Researcher: The target is a translational machinery protein from Polyangium: MNTRHAVVWLDHNEAHIFHLTPESYAGEVIKSPHAHTKLHRKAGPTASSGHAGEDQHYYHDVAEHLAGTEEILVVGPANAKIEFVRHLENHHHDLKSRVVAVETLDHPTDKEIAAHARTFFKREGTL

The starting binder is a nanobody, numbered sequentially along its chain: EVQLVESGGGLVQAGGSLRLSCVASGISDGLVAMAWYRQPPGNERDWVATIVFDLENYADSVKGRFTVSRDNAKNTLYLQMNSLEPEDTATYYCWDLERKIWGQGTLVTVSS

In silico complex, binder last:
Amino acid sequence: MNTRHAVVWLDHNEAHIFHLTPESYAGEVIKSPHAHTKLHRKAGPTASSGHAGEDQHYYHDVAEHLAGTEEILVVGPANAKIEFVRHLENHHHDLKSRVVAVETLDHPTDKEIAAHARTFFKREGTL
Amino acid sequence: EVQLVESGGGLVQAGGSLRLSCVASGISDGLVAMAWYRQPPGNERDWVATIVFDLENYADSVKGRFTVSRDNAKNTLYLQMNSLEPEDTATYYCWDLERKIWGQGTLVTVSS
Repeated sequence: MNTRHAVVWLDHNEAHIFHLTPESYAGEVIKSPHAHTKLHRKAGPTASSGHAGEDQHYYHDVAEHLAGTEEILVVGPANAKIEFVRHLENHHHDLKSRVVAVETLDHPTDKEIAAHARTFFKREGTL
Repeated sequence: EVQLVESGGGLVQAGGSLRLSCVASGISDGLVAMAWYRQPPGNERDWVATIVFDLENYADSVKGRFTVSRDNAKNTLYLQMNSLEPEDTATYYCWDLERKIWGQGTLVTVSS
């Protein structure tokens, strides 16, 4: 069941997605693909920037788990949140149009993510 | 090296308007994720507005009065401030969310 509101907190390693209801939330975690944990035999710095391709896979998986959501709040501590929105701009135009804000949120607990999102959506008058 | 320089601050009467600019130098890929903060005298920096791509968000205290925008051809972020109140008196800073750099600030003083 798709919800009207979701929040995703993400860094380059994992994403925490919460689909919000008026009373509760449903949470899930998406991990970056295992390719980041492999031992690499680097041929050259720019040539082994496989992180970009693996990041696109990761951001695609995150986008799939947000499909059908009407309003999405994107949060995170660093540049992954911006890279994710750029990924949506380039590859998921319909979902990009549903992102309502991008905010910095540094290493919160799951409860803190959900609480922040509830406060945000109540202020916007949509929750 | 990337630098942000704010300008456009000054003394303005309550009810007046002012437009702040934040010019970025040393960048080649545009201003994607930017914000305005303000620091009232003797207080911490408070969030004012954020623009990420075409998404704008505002603090409740400035909604309907302030507008954030940017011109990537000029690498410039703007804050249009209307219906200014004495409580808007602060040093205003721009912040680049992606590069994590602050500007040096521009002082806005709103007299009653």

Modeller: All structures and binding effects here are computed predictions, and none is a laboratory measurement.

Researcher: Would Asp54Ser, in CDR2, be a step backward for this binder?

Modeller: Yes, predicted binding worsens. Asp54 forms a salt bridge with target Lys96, and the mutant has no reliable placement. Losing that charge pair may matter in this pose. The starting design remains our reference.

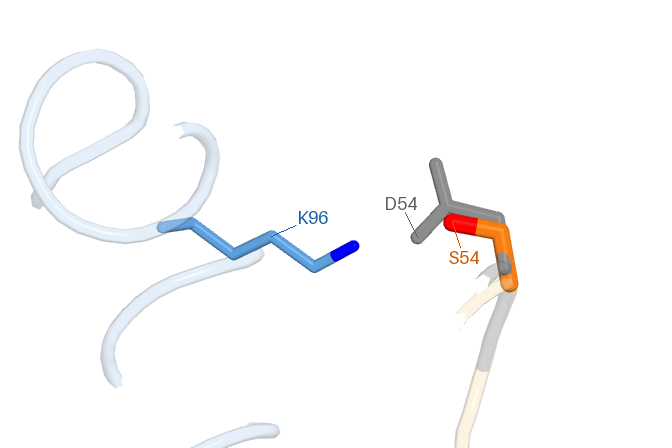
Asp54Ser beside target Lys96, with the old side chain gray, the new one orange and target residues blue. Each close-up shows one of several predicted models, with close polar atoms joined by dashes; only those that persist from model to model count as bonds in the text.

Researcher: How does Leu97Thr, in CDR3, affect recognition of the target?

Modeller: Predicted recognition suffers. Leu97 only grazes target Asn79 and Ile82, yet with the smaller, more polar threonine the model cannot place the binder confidently. Such faint contacts hardly explain the loss.

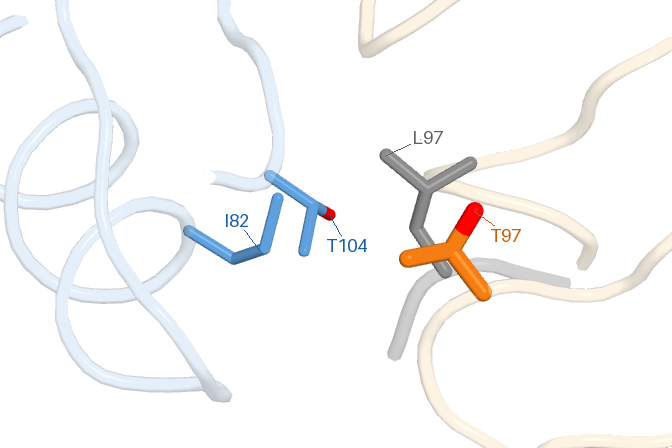
Leu97Thr with target Ile82 and Thr104.

Researcher: In the model, does Lys100Trp, also in CDR3, tighten or loosen the complex?

Modeller: It loosens the modelled complex. Lys100 brushes target Pro77 and Ala78, while the mutant finds no convincing pose. A bulky, uncharged ring may suit this spot poorly.

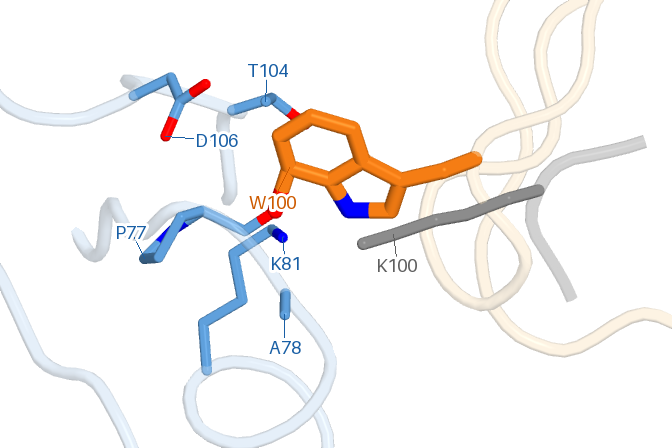
Lys100Trp with target Pro77, Ala78 and Asp106.

Researcher: Suppose Phe53Trp were introduced into CDR2. What would happen to binding?

Modeller: It is predicted to weaken. Phe53 rests against Val85 and Arg86 on a target helix. Tryptophan leaves the docking uncertain, perhaps because its larger ring does not fit there.

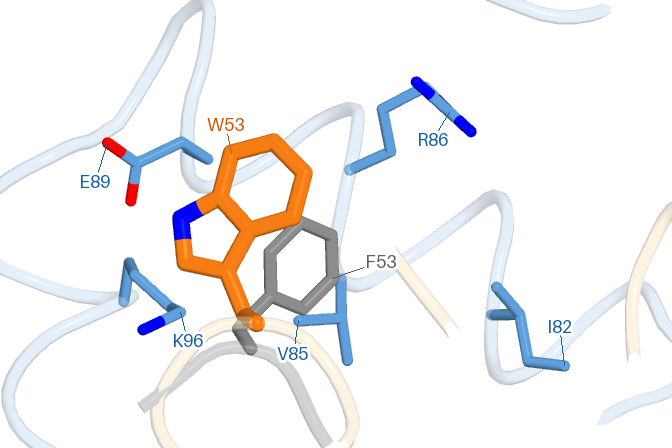
Phe53Trp with target Val85 and Arg86.

Researcher: Will the target be bound less tightly after Asn57Leu, in CDR2?

Modeller: No, far more tightly, by prediction. Asn57 touches target Ala101, whereas leucine covers Val99, Val100 and Ala101, a nonpolar stretch that probably prefers hydrocarbon to an amide.

The pose also shifts. Binder Trp47 reaches target Ala101, binder Val52 meets target Val85, and binder Phe53 trades target Val85 for Ile82. Salt bridges from binder Asp54 and Lys63 to target Lys96 and Glu124, respectively, disappear. This mutant becomes the reference.

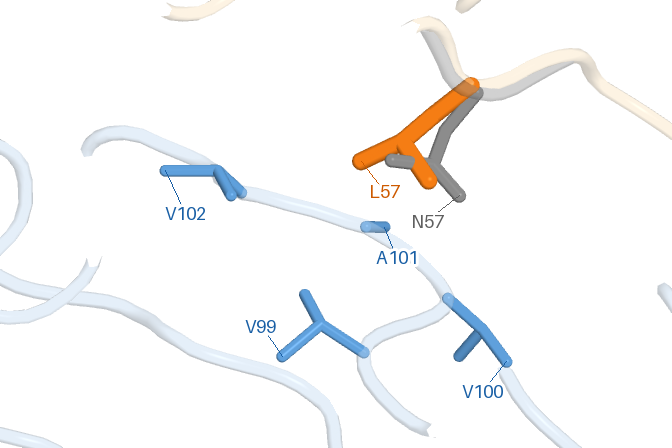
Asn57Leu with target Val99, Val100 and Ala101, the old binder laid onto the new pose.

Researcher: Would Trp95Leu+Leu97Gln, in CDR3, set the binder back?

Modeller: Yes, predicted binding worsens greatly. In the reference, Trp95 lies against target Thr104, and Leu97 against target Lys81 and Val102. The mutant has no dependable pose. Shrinking one side chain and making the other polar may undo that packing, but neither can be blamed individually.

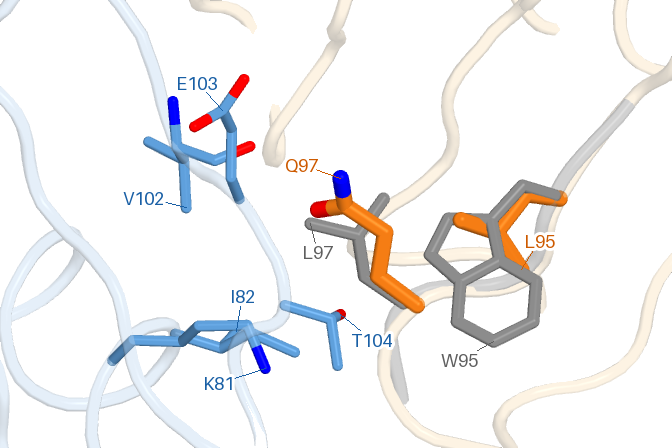
Trp95Leu+Leu97Gln laid onto the earlier pose, with target Lys81, Val102 and Thr104.

Researcher: Could you help me understand the effect of Lys100His on recognition?

Modeller: Recognition suffers in the model. In this pose, Lys100 hydrogen-bonds to the backbone of target Pro77 and forms a salt bridge with target Asp106. Histidine keeps only the hydrogen bond, and binder Leu97 loses target Lys81. Being shorter and mostly neutral, histidine is probably a poor partner for the aspartate.

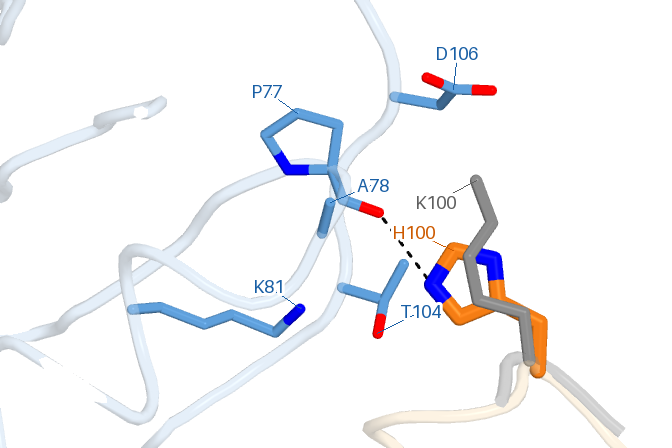
Lys100His with target Pro77, Lys81 and Asp106.

Researcher: Does Leu55Gln, in CDR2, tighten or loosen the modelled complex?

Modeller: It is predicted to loosen it greatly. Leu55 nestles against target Lys96 and Val99, and with glutamine no trustworthy arrangement emerges. The valine and the lysine's hydrocarbon stem likely favor a nonpolar neighbour.

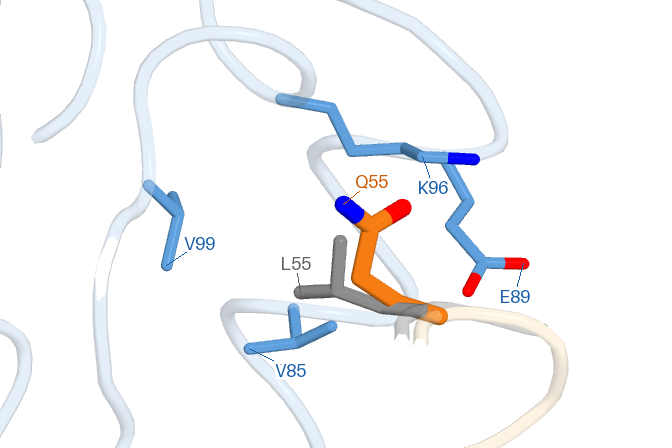
Leu55Gln laid onto the earlier pose, with target Lys96 and Val99.

Researcher: Suppose the binder carried Asp54Ser+Glu98Gln. What would happen?

Modeller: Predicted binding improves, making this the reference. Asp54 has a backbone hydrogen bond to target Glu89, but puts its negative charge near that acid. Serine keeps the bond, removes the like charge and adds hydrogen bonds to target Glu89 and Lys96. In CDR3, Gln98 retains Glu98's contact with target Ile82 but not with Asn79. Binder Leu97 loses target Lys81.

Asp54Ser alone hurt the starting design, where it removed a salt bridge that the shifted pose already lacks. That could explain the reversal, though the two substitutions' contributions cannot be separated.

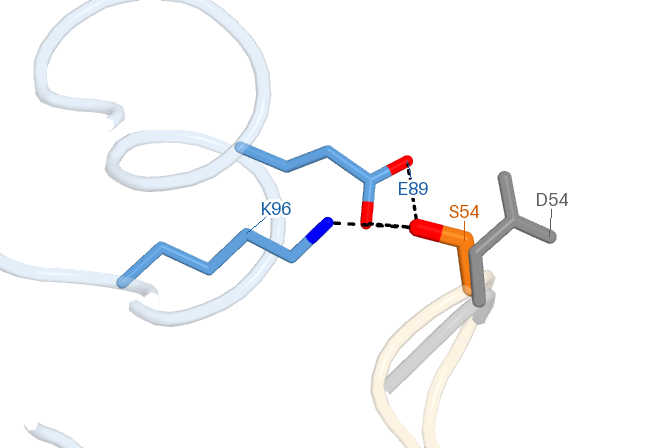
Asp54Ser with target Glu89 and Lys96.

Researcher: Will the target be held less tightly after Val52Ile, in CDR2?

Modeller: No, more tightly, the model suggests. Isoleucine keeps valine's contacts with target Val85 and Val102 and also reaches Ile82, while binder Phe53 regains target Val85. The extra carbon seems to fill out a hydrophobic patch between helix and strand. This is now the reference.

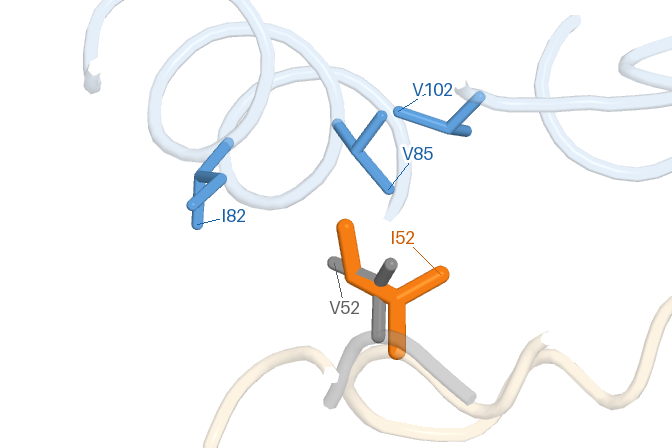
Val52Ile with target Ile82, Val85 and Val102.

Researcher: Would Phe53Ser be a step backward?

Modeller: Yes, binding is expected to worsen. Serine gains a hydrogen bond to target Glu89 but gives up the ring's packing against Ile82, Val85 and Arg86. Binder Ile52 also loses target Ile82. With tryptophan faring poorly earlier, phenylalanine looks well sized for this helix.

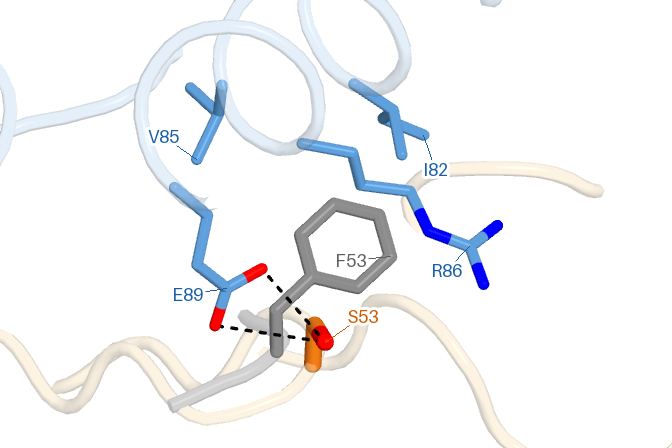
Phe53Ser with target Ile82, Val85, Arg86 and Glu89.

Researcher: What does Gln98Leu do to recognition?

Modeller: Predicted recognition suffers. Leucine adds target Asn79 to glutamine's contact with Ile82, and binder Lys100 gains target Thr104. However, binder Phe53 loses target Val85, binder Ser54 loses its hydrogen bond to target Lys96, and binder Asp60 stops packing against target Glu124. The distant losses may outweigh the local gains.

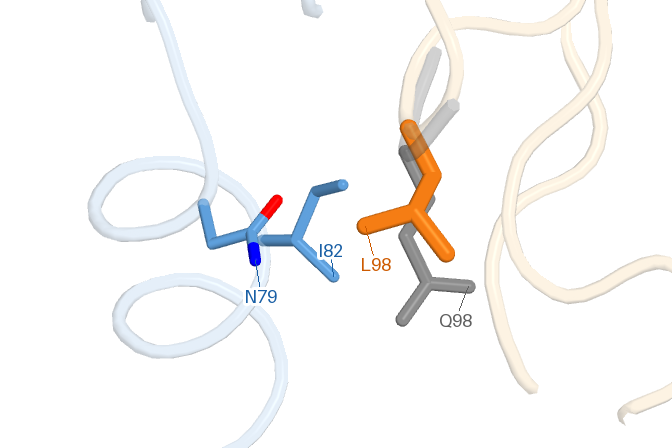
Gln98Leu with target Asn79 and Ile82.

Researcher: Does Ser54Lys tighten or loosen the complex?

Modeller: It loosens the computed complex. The backbone hydrogen bond to target Glu89 survives, but serine's other bonds to Glu89 and Lys96 go, and binder Phe53 loses target Val85. Lysine forms no salt bridge in return. A small neutral group seems better suited to sitting between opposite charges.

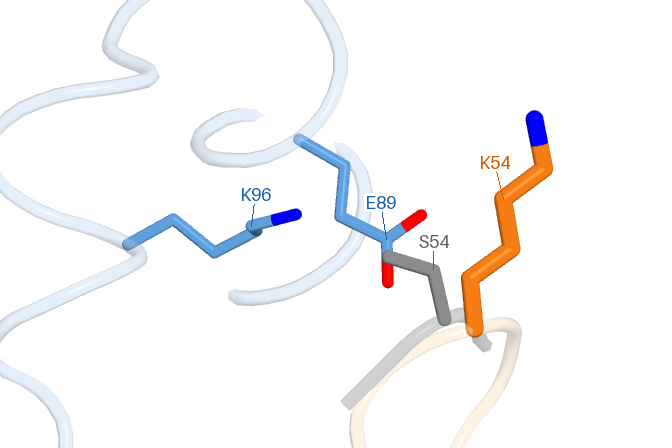
Ser54Lys with target Glu89 and Lys96.

Researcher: Suppose Ser28Thr were introduced into CDR1. How would binding respond?

Modeller: Little change is predicted. Neither residue makes lasting contact with the target, so the added methyl group probably has nothing to act on. The reference keeps serine.

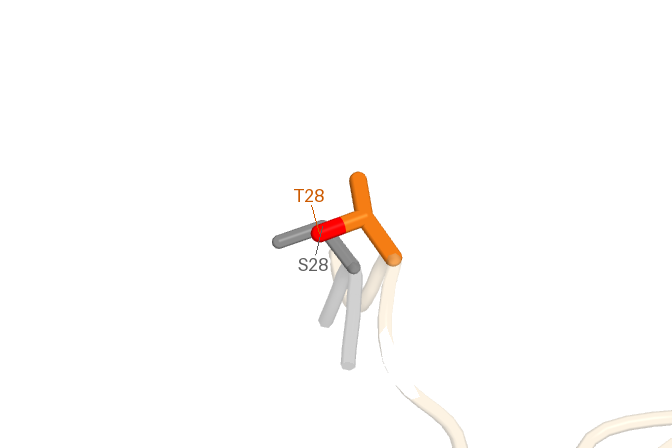
Ser28Thr, with no target residue close enough to be drawn.

Researcher: Will the target be bound less tightly after Lys100Tyr?

Modeller: Yes, far less tightly, according to the prediction. Tyrosine leans on target Thr104 but forfeits both the hydrogen bond to Pro77's backbone and the salt bridge with Asp106. Every ring tried here does worse than lysine, which suggests a need for a flexible, positively charged side chain.

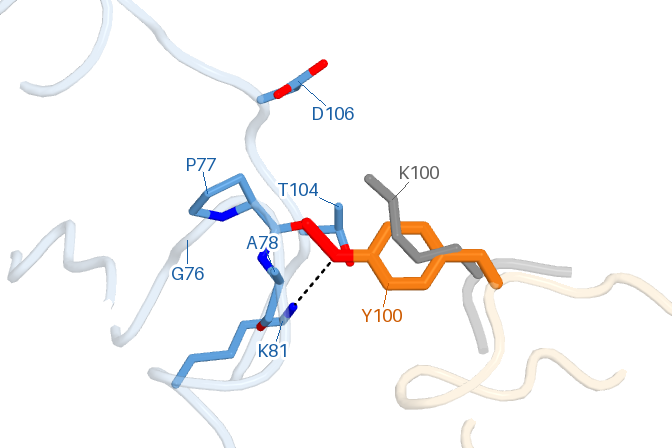
Lys100Tyr with target Pro77, Thr104 and Asp106.

Researcher: Would Leu57Met cost the binder ground?

Modeller: Yes, modelled binding worsens. Methionine keeps leucine's contacts with target Val99, Val100 and Ala101 and extends to Val102. Yet binder Ile52 loses target Ile82, and binder Ser54 loses its bond to target Lys96. The longer chain may unsettle the rest of CDR2.

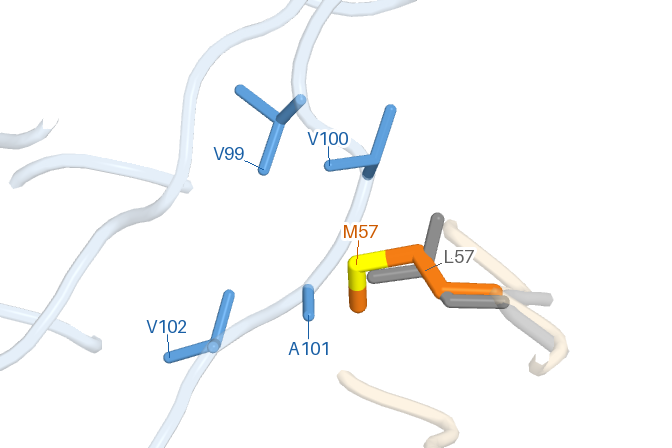
Leu57Met with target Val99, Val100, Ala101 and Val102.

Researcher: How does Ile52Tyr affect recognition?

Modeller: Recognition is predicted to suffer badly. Ile52 fits among target Ile82, Val85 and Val102, whereas the mutant cannot be docked with confidence. A site that takes valine or isoleucine is probably too cramped for a large ring with a polar tip.

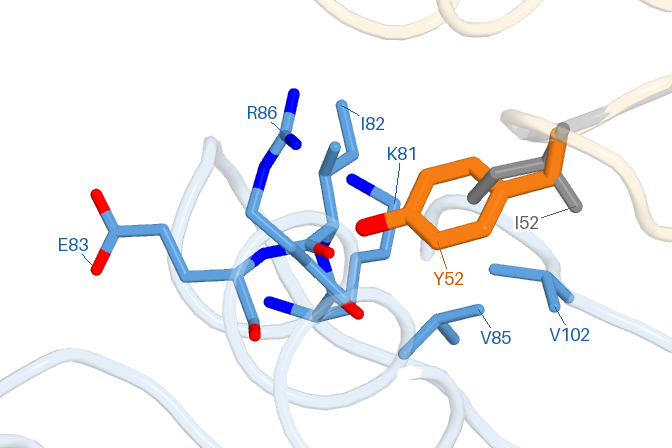
Ile52Tyr laid onto the earlier pose, with target Ile82, Val85 and Val102.

Researcher: Which design is best overall?

Modeller: The one carrying Val52Ile+Asp54Ser+Asn57Leu+Glu98Gln, which has a confidently modelled interface and is predicted to bind far better than the start: EVQLVESGGGLVQAGGSLRLSCVASGISDGLVAMAWYRQPPGNERDWVATIIFSLELYADSVKGRFTVSRDNAKNTLYLQMNSLEPEDTATYYCWDLQRKIWGQGTLVTVSS

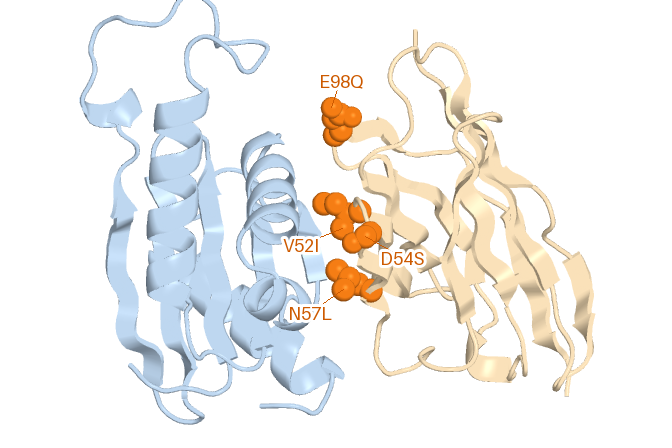
The final complex, with the target pale blue, the binder pale orange and the side chains that differ from the start as orange spheres.

Researcher: What does this target want from a binder?

Modeller: The predictions favor close-fitting nonpolar side chains in CDR2. Binder Ile52 and Phe53 cover the target helix around Ile82 and Val85, while binder Leu55 and Leu57 cover target Lys96 and the stretch from Val99 to Ala101. Binder Trp47, Trp95 and Leu97 extend that packing along the target strand from Ala101 to Thr104.

For polar contacts, they favor lysine at binder position 100, facing target Pro77 and Asp106, and a small neutral hydrogen bonder at binder position 54, between target Glu89 and Lys96. Serine there is supported in the shifted pose, alongside binder Gln98.

They argue against oversized rings at binder positions 52 and 53, any of the tested rings at 100, polar side chains at 53, 55, 57 or 97, and local gains that cost contacts elsewhere.